# Editing an antibody against a DUF2188 protein

An arginine sits in a loop of the target, met by tyrosines and a glutamate from the antibody. The target is a DUF2188 domain-containing protein from Marinicauda pacifica, possibly just one domain of it, and the binder is an antibody Fv. Every structure and binding effect described here is computed, not measured.

Target sequence: MAQATARFVSPREDGSWDNKAANASRASSVHETQADAVEAAKTTLRNQGGGELSIQASNGQVREKVSVPGKQHARVLNQ

Starting antibody: VH: QVQLQQWGAGLLKPSETLSLTCGVYGESVKNYYWSWVRQPPGKRLEWIGEILHRRKPDYHPSLKSRVTISLDMSKNQFSLNLTSVTAADTAVYFCARLDYDGDTSGAPWGQGTLVTVSS VL: DIQMTQSPSFVSASVGDRVTITCRASQGIGNNLAWYQQKPGKAPKLVIYAASNLQSGVPSRFSGSGSGTEFTLTISSLQPEDFATYYCQHGSNLASFGQGTKLEIK

Predicted starting complex, target first:
Amino acid sequence: MAQATARFVSPREDGSWDNKAANASRASSVHETQADAVEAAKTTLRNQGGGELSIQASNGQVREKVSVPGKQHARVLNQ
Amino acid sequence: QVQLQQWGAGLLKPSETLSLTCGVYGESVKNYYWSWVRQPPGKRLEWIGEILHRRKPDYHPSLKSRVTISLDMSKNQFSLNLTSVTAADTAVYFCARLDYDGDTSGAPWGQGTLVTVSS
Amino acid sequence: DIQMTQSPSFVSASVGDRVTITCRASQGIGNNLAWYQQKPGKAPKLVIYAASNLQSGVPSRFSGSGSGTEFTLTISSLQPEDFATYYCQHGSNLASFGQGTKLEIK
């Protein structure tokens, strides 16, 4: 059953950035910049059929939420 | 595509150190966790541990005192050392990127290395 | 630590059968569960990720369901190439595998 897929981009104490599932304690990948982590998270969400990405600021507060469409929806909309 | 190739000695005597290396091709080791898994003959898969660049490795508690996993950025490789081996360490050893959340690069595994610890 | 218990340990089935394999976690793991297929002499191959998502290239007869502590892998119409050992694995903390379910031809 499809459920709302959510990912977070979160800062680490060492200045790097996690790309992780909302309820995971372990990151899927870790990146030197927030921008790189955001792109990795978007790629994962596209492959999972879309979902919501929460982007945290350096202080840990959610700064932005992005709705990421799945690959199939994006192509249909561009017709 | 991402491919893993592994190498190292497959025949050891008790008390020696098992040493295996896994080369990663088609992607940088930089941003992902890299794992070692073993399978004793006829038995289940056993997770040994994993490493992420710039972090201490995580190890299975039963092996923690004997295992070291290292990552070499310049060669794009990661390695396993298991000290003080016994016959109980006889297994096929695999390197892998374990992916349970849907990375399109797949979940690549090495070809496996049979390590036999003689009596 | 989180222990994974699979059932059954062994299935004898015929081509065309529907087969269901269950995996139970000792603690809640959300959807952080993968299913692997392993044939003799080969490395395991990912079949299902995030409990219910089909890995690219895996036939649609495979499906996964569940969340929290109980998960299932279903093969809707068994094919000859599906006889293998299947493992569940959690990815929350200190990954571990279930003991495996061997699926053999009857």

Numbering runs sequentially along each chain. Residues marked heavy-chain or light-chain belong to the antibody, and all others to the target. That arginine is Arg26, and its loop leads into a strand running from Ser28 to His31. Each variant is built on, and compared with, the best design so far, called the template.

## The heavy chain at Val30 and Arg26

Q: Would heavy-chain asparagine 31 to aspartate, with heavy-chain leucine 52 to phenylalanine, count as affinity maturation?

A: No, the pair erodes predicted affinity. In CDR-H1, heavy-chain Asn31 makes a backbone-to-backbone hydrogen bond with Val30 and rests against Val30 and His31. Aspartate only grazes Ser29 and Val30. The phenylalanine in CDR-H2 touches Val30 as leucine does, and heavy-chain Asp103 gains contact with Ser28 and Thr44. The loosened hold on the strand may explain the decline, but either edit could be responsible.

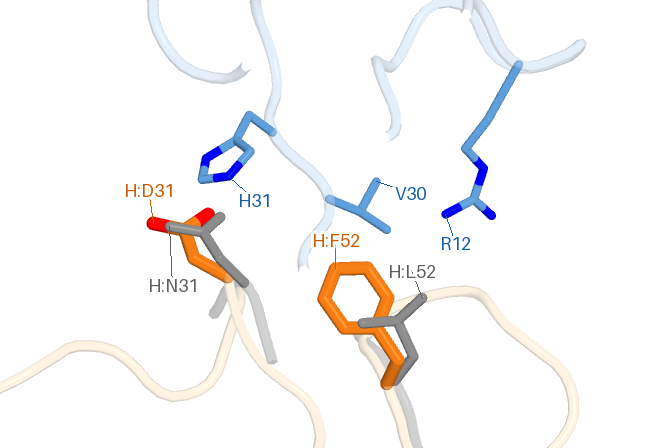
Heavy-chain asparagine 31 to aspartate and leucine 52 to phenylalanine near Arg12, Val30 and His31, with old side chains gray, new ones orange and target residues blue. Here and below, any dashes link polar atoms that lie close in one sampled model; the text goes by what most predictions agree on, which may be fewer bonds.

Q: Does heavy-chain tyrosine 100 to glutamine make a stronger binder?

A: No, it is predicted to bind about as well. Heavy-chain Tyr100, in CDR-H3, lies against Arg26 and hydrogen bonds to it, while glutamine hardly reaches it. Those contacts seem to contribute little.

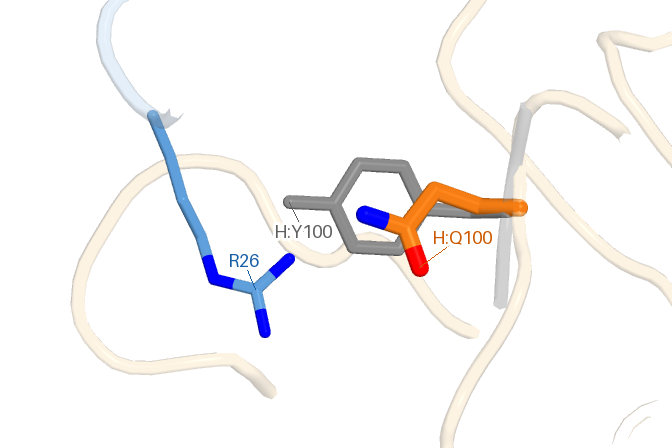
Heavy-chain tyrosine 100 to glutamine, beside Arg26.

Q: Up, down or flat: how does heavy-chain tyrosine 100 to arginine affect binding?

A: Down, in the prediction. The tyrosine's contacts give way to a positive charge close to the positive Arg26. Since neutral glutamine is tolerated, repulsion is the likely cause, and a new salt bridge from heavy-chain Asp58 to Arg26 does not make up for it.

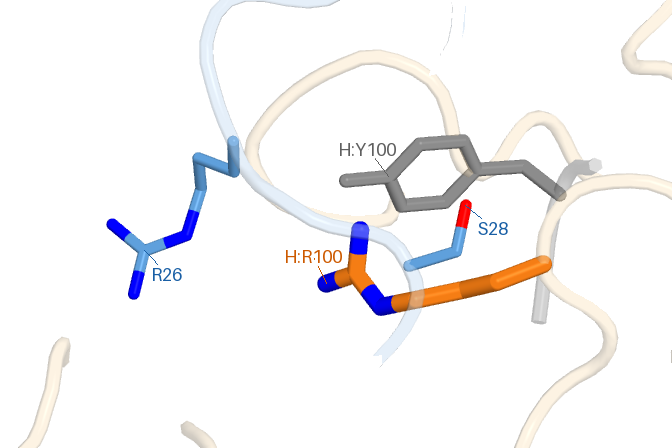
Heavy-chain tyrosine 100 to arginine, with Arg26 and Ser28.

## Both chains along the Arg26 loop

Q: Can light-chain serine 92 to arginine out-bind the template?

A: No, the computed result is a tie. Light-chain Ser92, in CDR-L3, has a hydrogen bond to Ser25 involving the backbone. Arginine retains such a bond and adds one between the two backbones, and light-chain Asn93 also bonds to Ser25. Extra hydrogen bonds need not help, perhaps because they replace bonds to water.

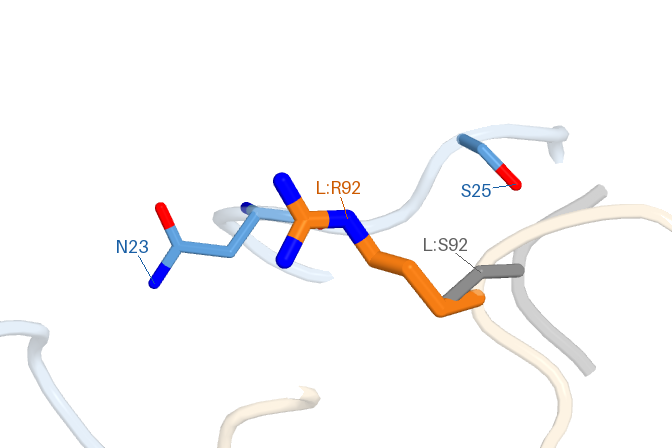
Light-chain serine 92 to arginine, with Asn23 and Ser25.

Q: Should we expect light-chain asparagine 32 to histidine to boost binding?

A: No, expect no real change. In CDR-L1, the asparagine just brushes Asn23 and Ala24. Histidine settles against Ala21 and Ala24, but a polar ring may gain little from meeting their methyl groups.

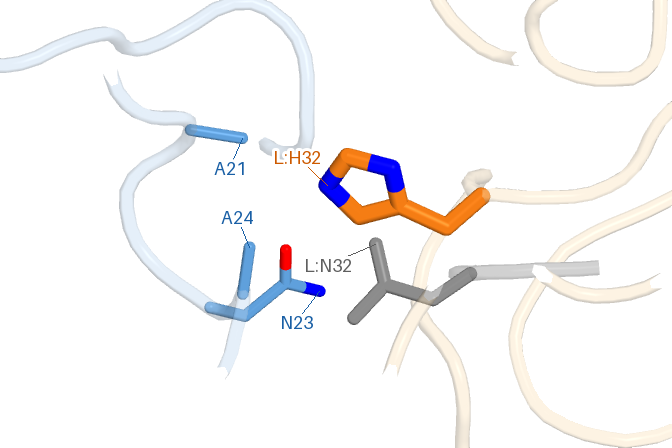
Light-chain asparagine 32 to histidine, with Ala21, Asn23 and Ala24.

Q: Would heavy-chain tyrosine 100 to leucine mature affinity?

A: No, predicted affinity stays flat. Leucine gives up the tyrosine's hold on Arg26 and finds no lasting contact of its own. As with glutamine, that hold looks dispensable.

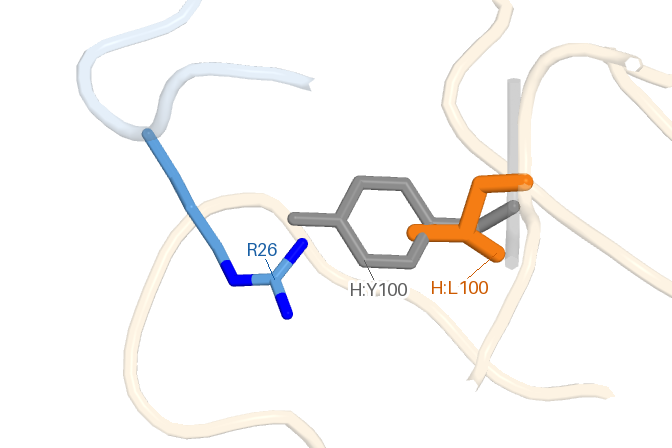
Heavy-chain tyrosine 100 to leucine, beside Arg26.

Q: Is the heavy-chain tyrosine 33 to phenylalanine variant a stronger binder?

A: No, it is modelled as binding about equally. Either ring lies against Arg26 from CDR-H1, so the hydroxyl appears unnecessary. Light-chain Asn32 also picks up a hydrogen bond to the Asn23 backbone, without evident benefit. The starting design remains the template.

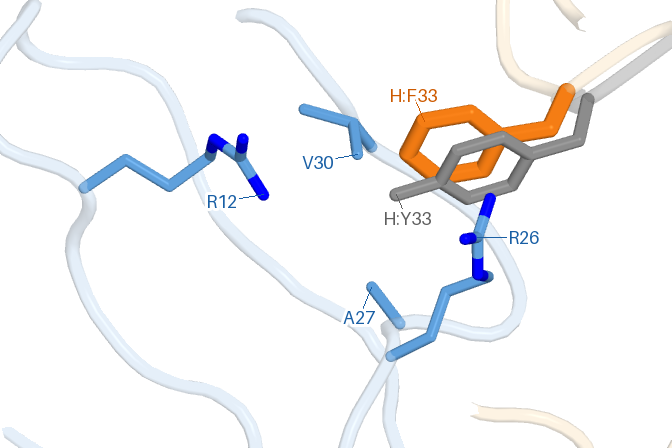
Heavy-chain tyrosine 33 to phenylalanine, with Arg12, Arg26, Ala27 and Val30.

Q: Up, down or flat for heavy-chain tyrosine 100 to tryptophan, together with light-chain glycine 30 to tyrosine?

A: Up, by prediction, and this variant becomes the template. Tryptophan stays against Arg26 but drops the hydrogen bond. In CDR-L1, where glycine has no stable contact, tyrosine reaches Asn23. Heavy-chain Arg55 also gains a salt bridge to Asp18. Broader aromatic coverage of the loop is a plausible explanation, though we cannot divide the credit between the edits.

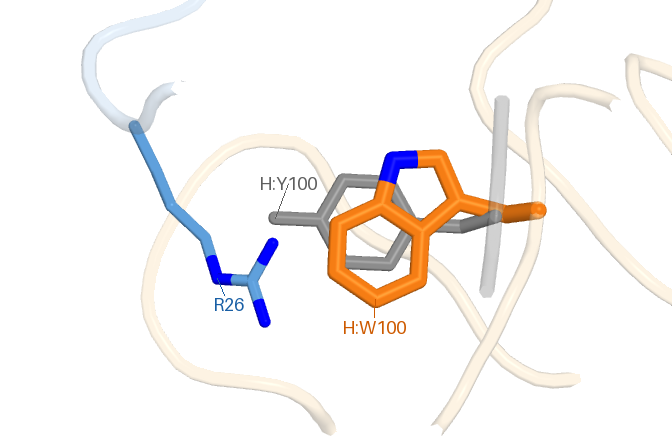
Heavy-chain tyrosine 100 to tryptophan, beside Arg26.

## The Val30 strand and its flanking loops

Q: Can heavy-chain lysine 30 to glycine, with heavy-chain proline 57 to threonine, out-bind the template?

A: No, it falls short in the prediction. Glycine removes the lysine's salt bridge to Glu32, and neighbouring heavy-chain Asn31 stops resting against Val30. Neither proline nor threonine holds the target from heavy-chain position 57. The lost contacts are the natural suspect, but both edits also free the backbone and could unsettle their loops.

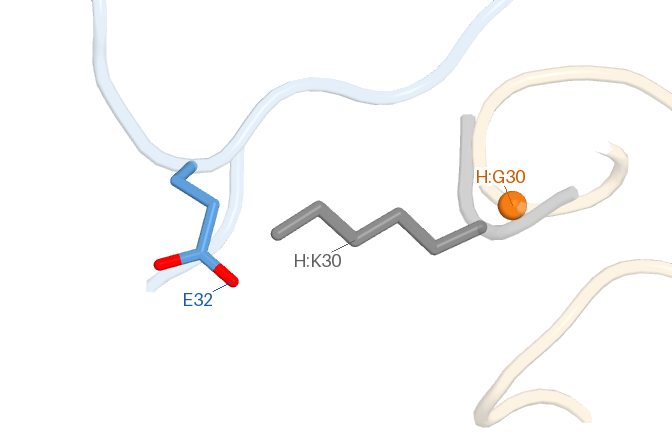
Heavy-chain lysine 30 to glycine, beside Glu32.

Q: Should we expect a boost from light-chain serine 92 to leucine?

A: No, expect much the same binding. Where serine bonds to Ser25, leucine touches Ala24 and forms backbone-to-backbone hydrogen bonds with Ser25 and Arg26. Serine, arginine and leucine all bond through backbone here, which may be why the side chain matters so little.

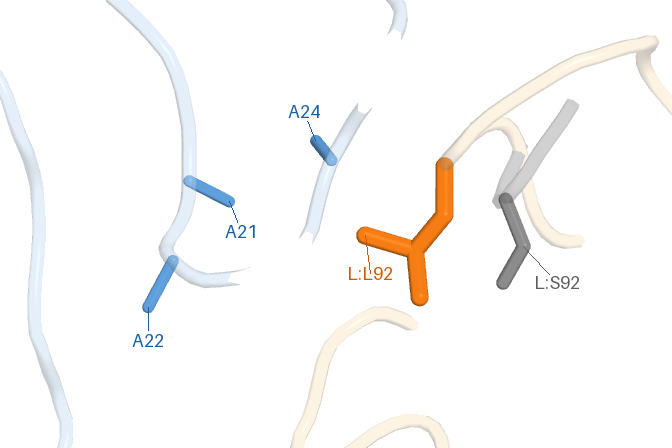
Light-chain serine 92 to leucine, with Ala21, Ala22 and Ala24.

Q: Would heavy-chain asparagine 31 to arginine be an affinity-maturing edit?

A: No, it erodes computed affinity. The backbone hydrogen bond to Val30 survives, but the close fit against Val30 and His31 does not. This lone edit suggests that the asparagine side chain contributes something beyond the backbone bond.

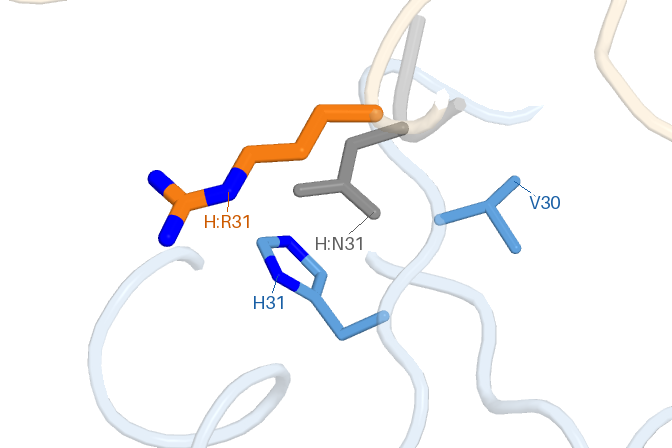
Heavy-chain asparagine 31 to arginine, with Val30 and His31.

Q: Do heavy-chain asparagine 31 to tyrosine and light-chain asparagine 53 to phenylalanine make a stronger binder?

A: No, a weaker one is predicted. Tyrosine preserves the backbone bond and the contacts with Val30 and His31. In CDR-L2, phenylalanine meets the helix residue Gln48, as asparagine does. The contacts at the edited positions therefore do not explain the decline. Elsewhere, heavy-chain Arg55 loses its salt bridge to Asp18, but neither edit can be singled out.

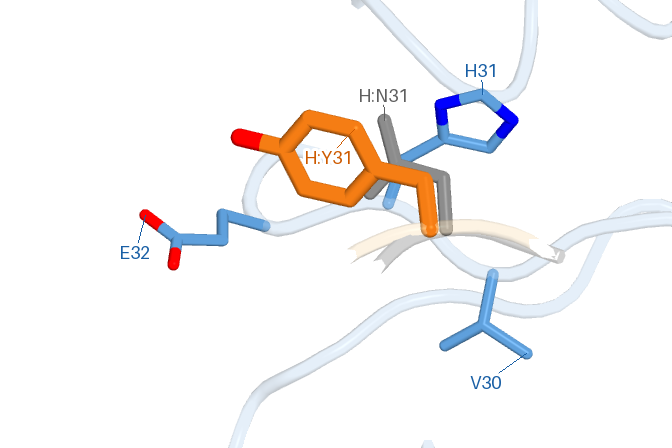
Heavy-chain asparagine 31 to tyrosine, with Val30, His31 and Glu32.

Q: Up, down or flat for heavy-chain tyrosine 33 to aspartate?

A: Down, and the predicted drop is large. Aspartate forms a salt bridge with Arg26 but gives up the ring's contact with Arg26 and Ala27. Heavy-chain Lys30 loses its bridge to Glu32 and heavy-chain Asn31 its fit against Val30, while heavy-chain Asp101 gains contact with Arg7. Given that phenylalanine is tolerated, the ring probably both covers the arginine and helps seat CDR-H1, which a charge pair cannot do.

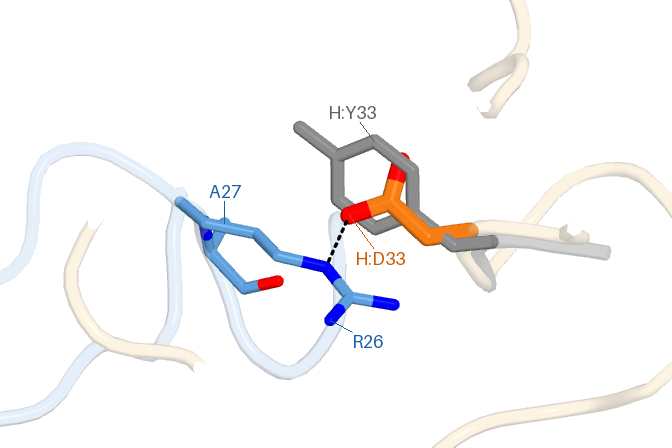
Heavy-chain tyrosine 33 to aspartate, with Arg26 and Ala27.

## Arg12, Val30 and the patch around Asn23

Q: Can heavy-chain arginine 55 to glutamate out-bind the template?

A: Yes, it is predicted to, and it becomes the template. In CDR-H2, heavy-chain Arg55 bridges to Asp18 but also presses against the like-charged Arg12. Glutamate forms a salt bridge with Arg12 instead. Turning repulsion into attraction seems to outweigh losing both the Asp18 bridge and some packing between heavy-chain Glu50 and Arg26.

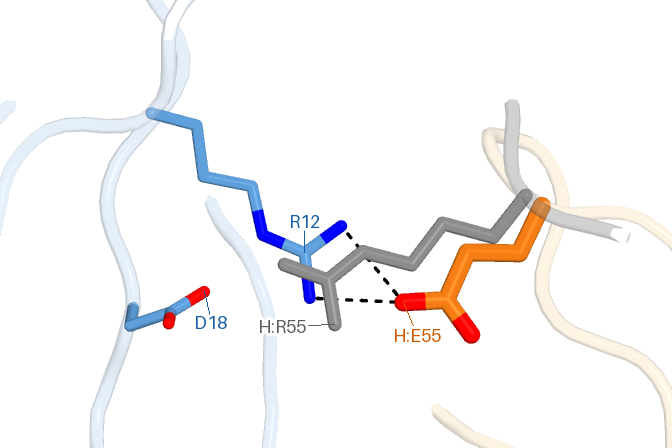
Heavy-chain arginine 55 to glutamate, with Arg12 and Asp18.

Q: On this template, should we expect heavy-chain asparagine 31 to arginine to boost binding?

A: No, expect a decline. Once again the backbone bond to Val30 remains while the fit against Val30 and His31 goes. A new hydrogen bond from light-chain Asn32 to Asn23 does not rescue the variant.

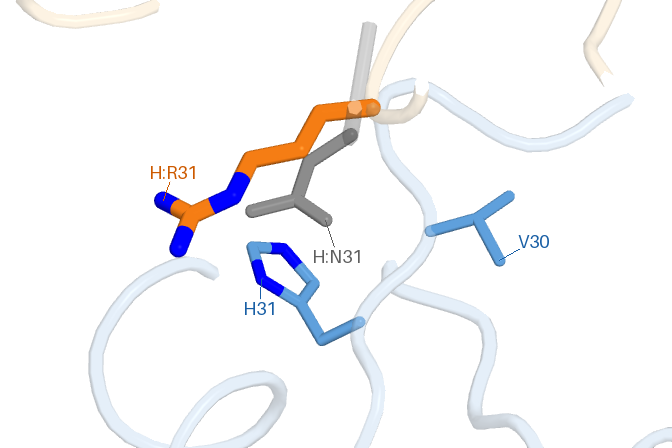
Heavy-chain asparagine 31 to arginine, shown with Val30 and His31.

Q: Would heavy-chain asparagine 31 to histidine, with heavy-chain glutamate 55 to glutamine, mature affinity?

A: No, predicted affinity falls. Histidine keeps only the backbone bond to Val30, and glutamine reduces the Arg12 salt bridge to a hydrogen bond. Either loss could account for the result, despite light-chain Asn32 again bonding to Asn23.

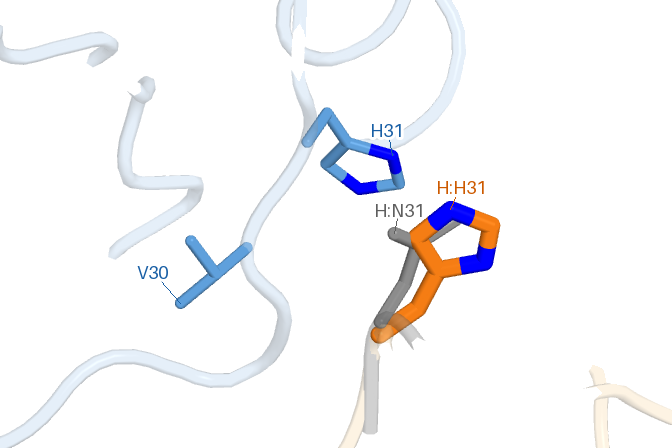
Heavy-chain asparagine 31 to histidine, with Val30 and His31.

Q: Is the light-chain asparagine 32 to phenylalanine variant a stronger binder?

A: Yes, it is predicted to be stronger and becomes the template. Where asparagine only skims Asn23 and Ala24, phenylalanine lies across Ala21, Asn23 and Ala24. Heavy-chain Trp100 leaves Arg26, consistent with that contact being dispensable. A nonpolar ring probably suits these alanines better than histidine does, although histidine's tie comes from an earlier template.

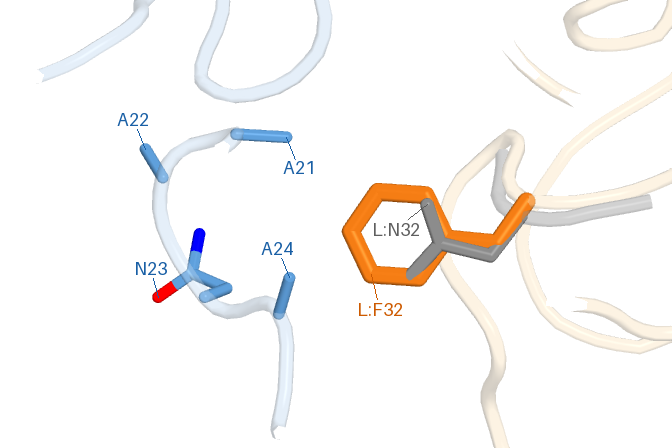
Light-chain asparagine 32 to phenylalanine, with Ala21, Ala22, Asn23 and Ala24.

## The whole interface

This last variant is the best overall, with a confidently modelled interface and far better predicted binding than the start. It carries heavy-chain arginine 55 to glutamate and tyrosine 100 to tryptophan, plus light-chain glycine 30 to tyrosine and asparagine 32 to phenylalanine.

Final antibody: VH: QVQLQQWGAGLLKPSETLSLTCGVYGESVKNYYWSWVRQPPGKRLEWIGEILHREKPDYHPSLKSRVTISLDMSKNQFSLNLTSVTAADTAVYFCARLDWDGDTSGAPWGQGTLVTVSS VL: DIQMTQSPSFVSASVGDRVTITCRASQGIYNFLAWYQQKPGKAPKLVIYAASNLQSGVPSRFSGSGSGTEFTLTISSLQPEDFATYYCQHGSNLASFGQGTKLEIK

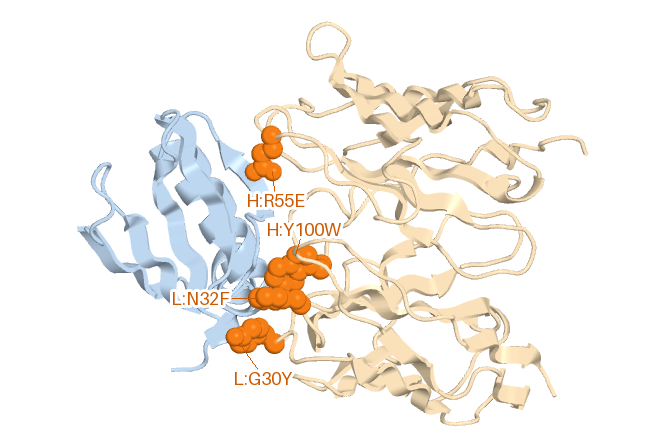
The final complex, with the target pale blue, the antibody pale orange and side chains that differ from the start as orange spheres.

Around Ala21, Asn23 and Ala24, the predictions favor aromatic coverage. Light-chain Phe32 has the clearest support. Light-chain Tyr30 on Asn23 and heavy-chain Trp100, which ends up against Ala21, are supported only as a pair. Nearby, light-chain position 92 tolerates quite different side chains.

Against Arg26, the predictions favor an aromatic ring at heavy-chain position 33, and opposite Arg12, a glutamate at heavy-chain position 55. Along the strand they favor keeping heavy-chain Asn31 against Val30 and His31 and, less certainly, heavy-chain Lys30 paired with Glu32. Other salt bridges in the model are untested by edits: heavy-chain Glu50 with Arg26, heavy-chain Arg54 with Asp14 and Glu32, and heavy-chain Asp101 with Arg7.

The edits to avoid, on these predictions, are those that put positive charge beside Arg12 or Arg26, replace heavy-chain Asn31, or trade the ring at heavy-chain position 33 for a salt bridge.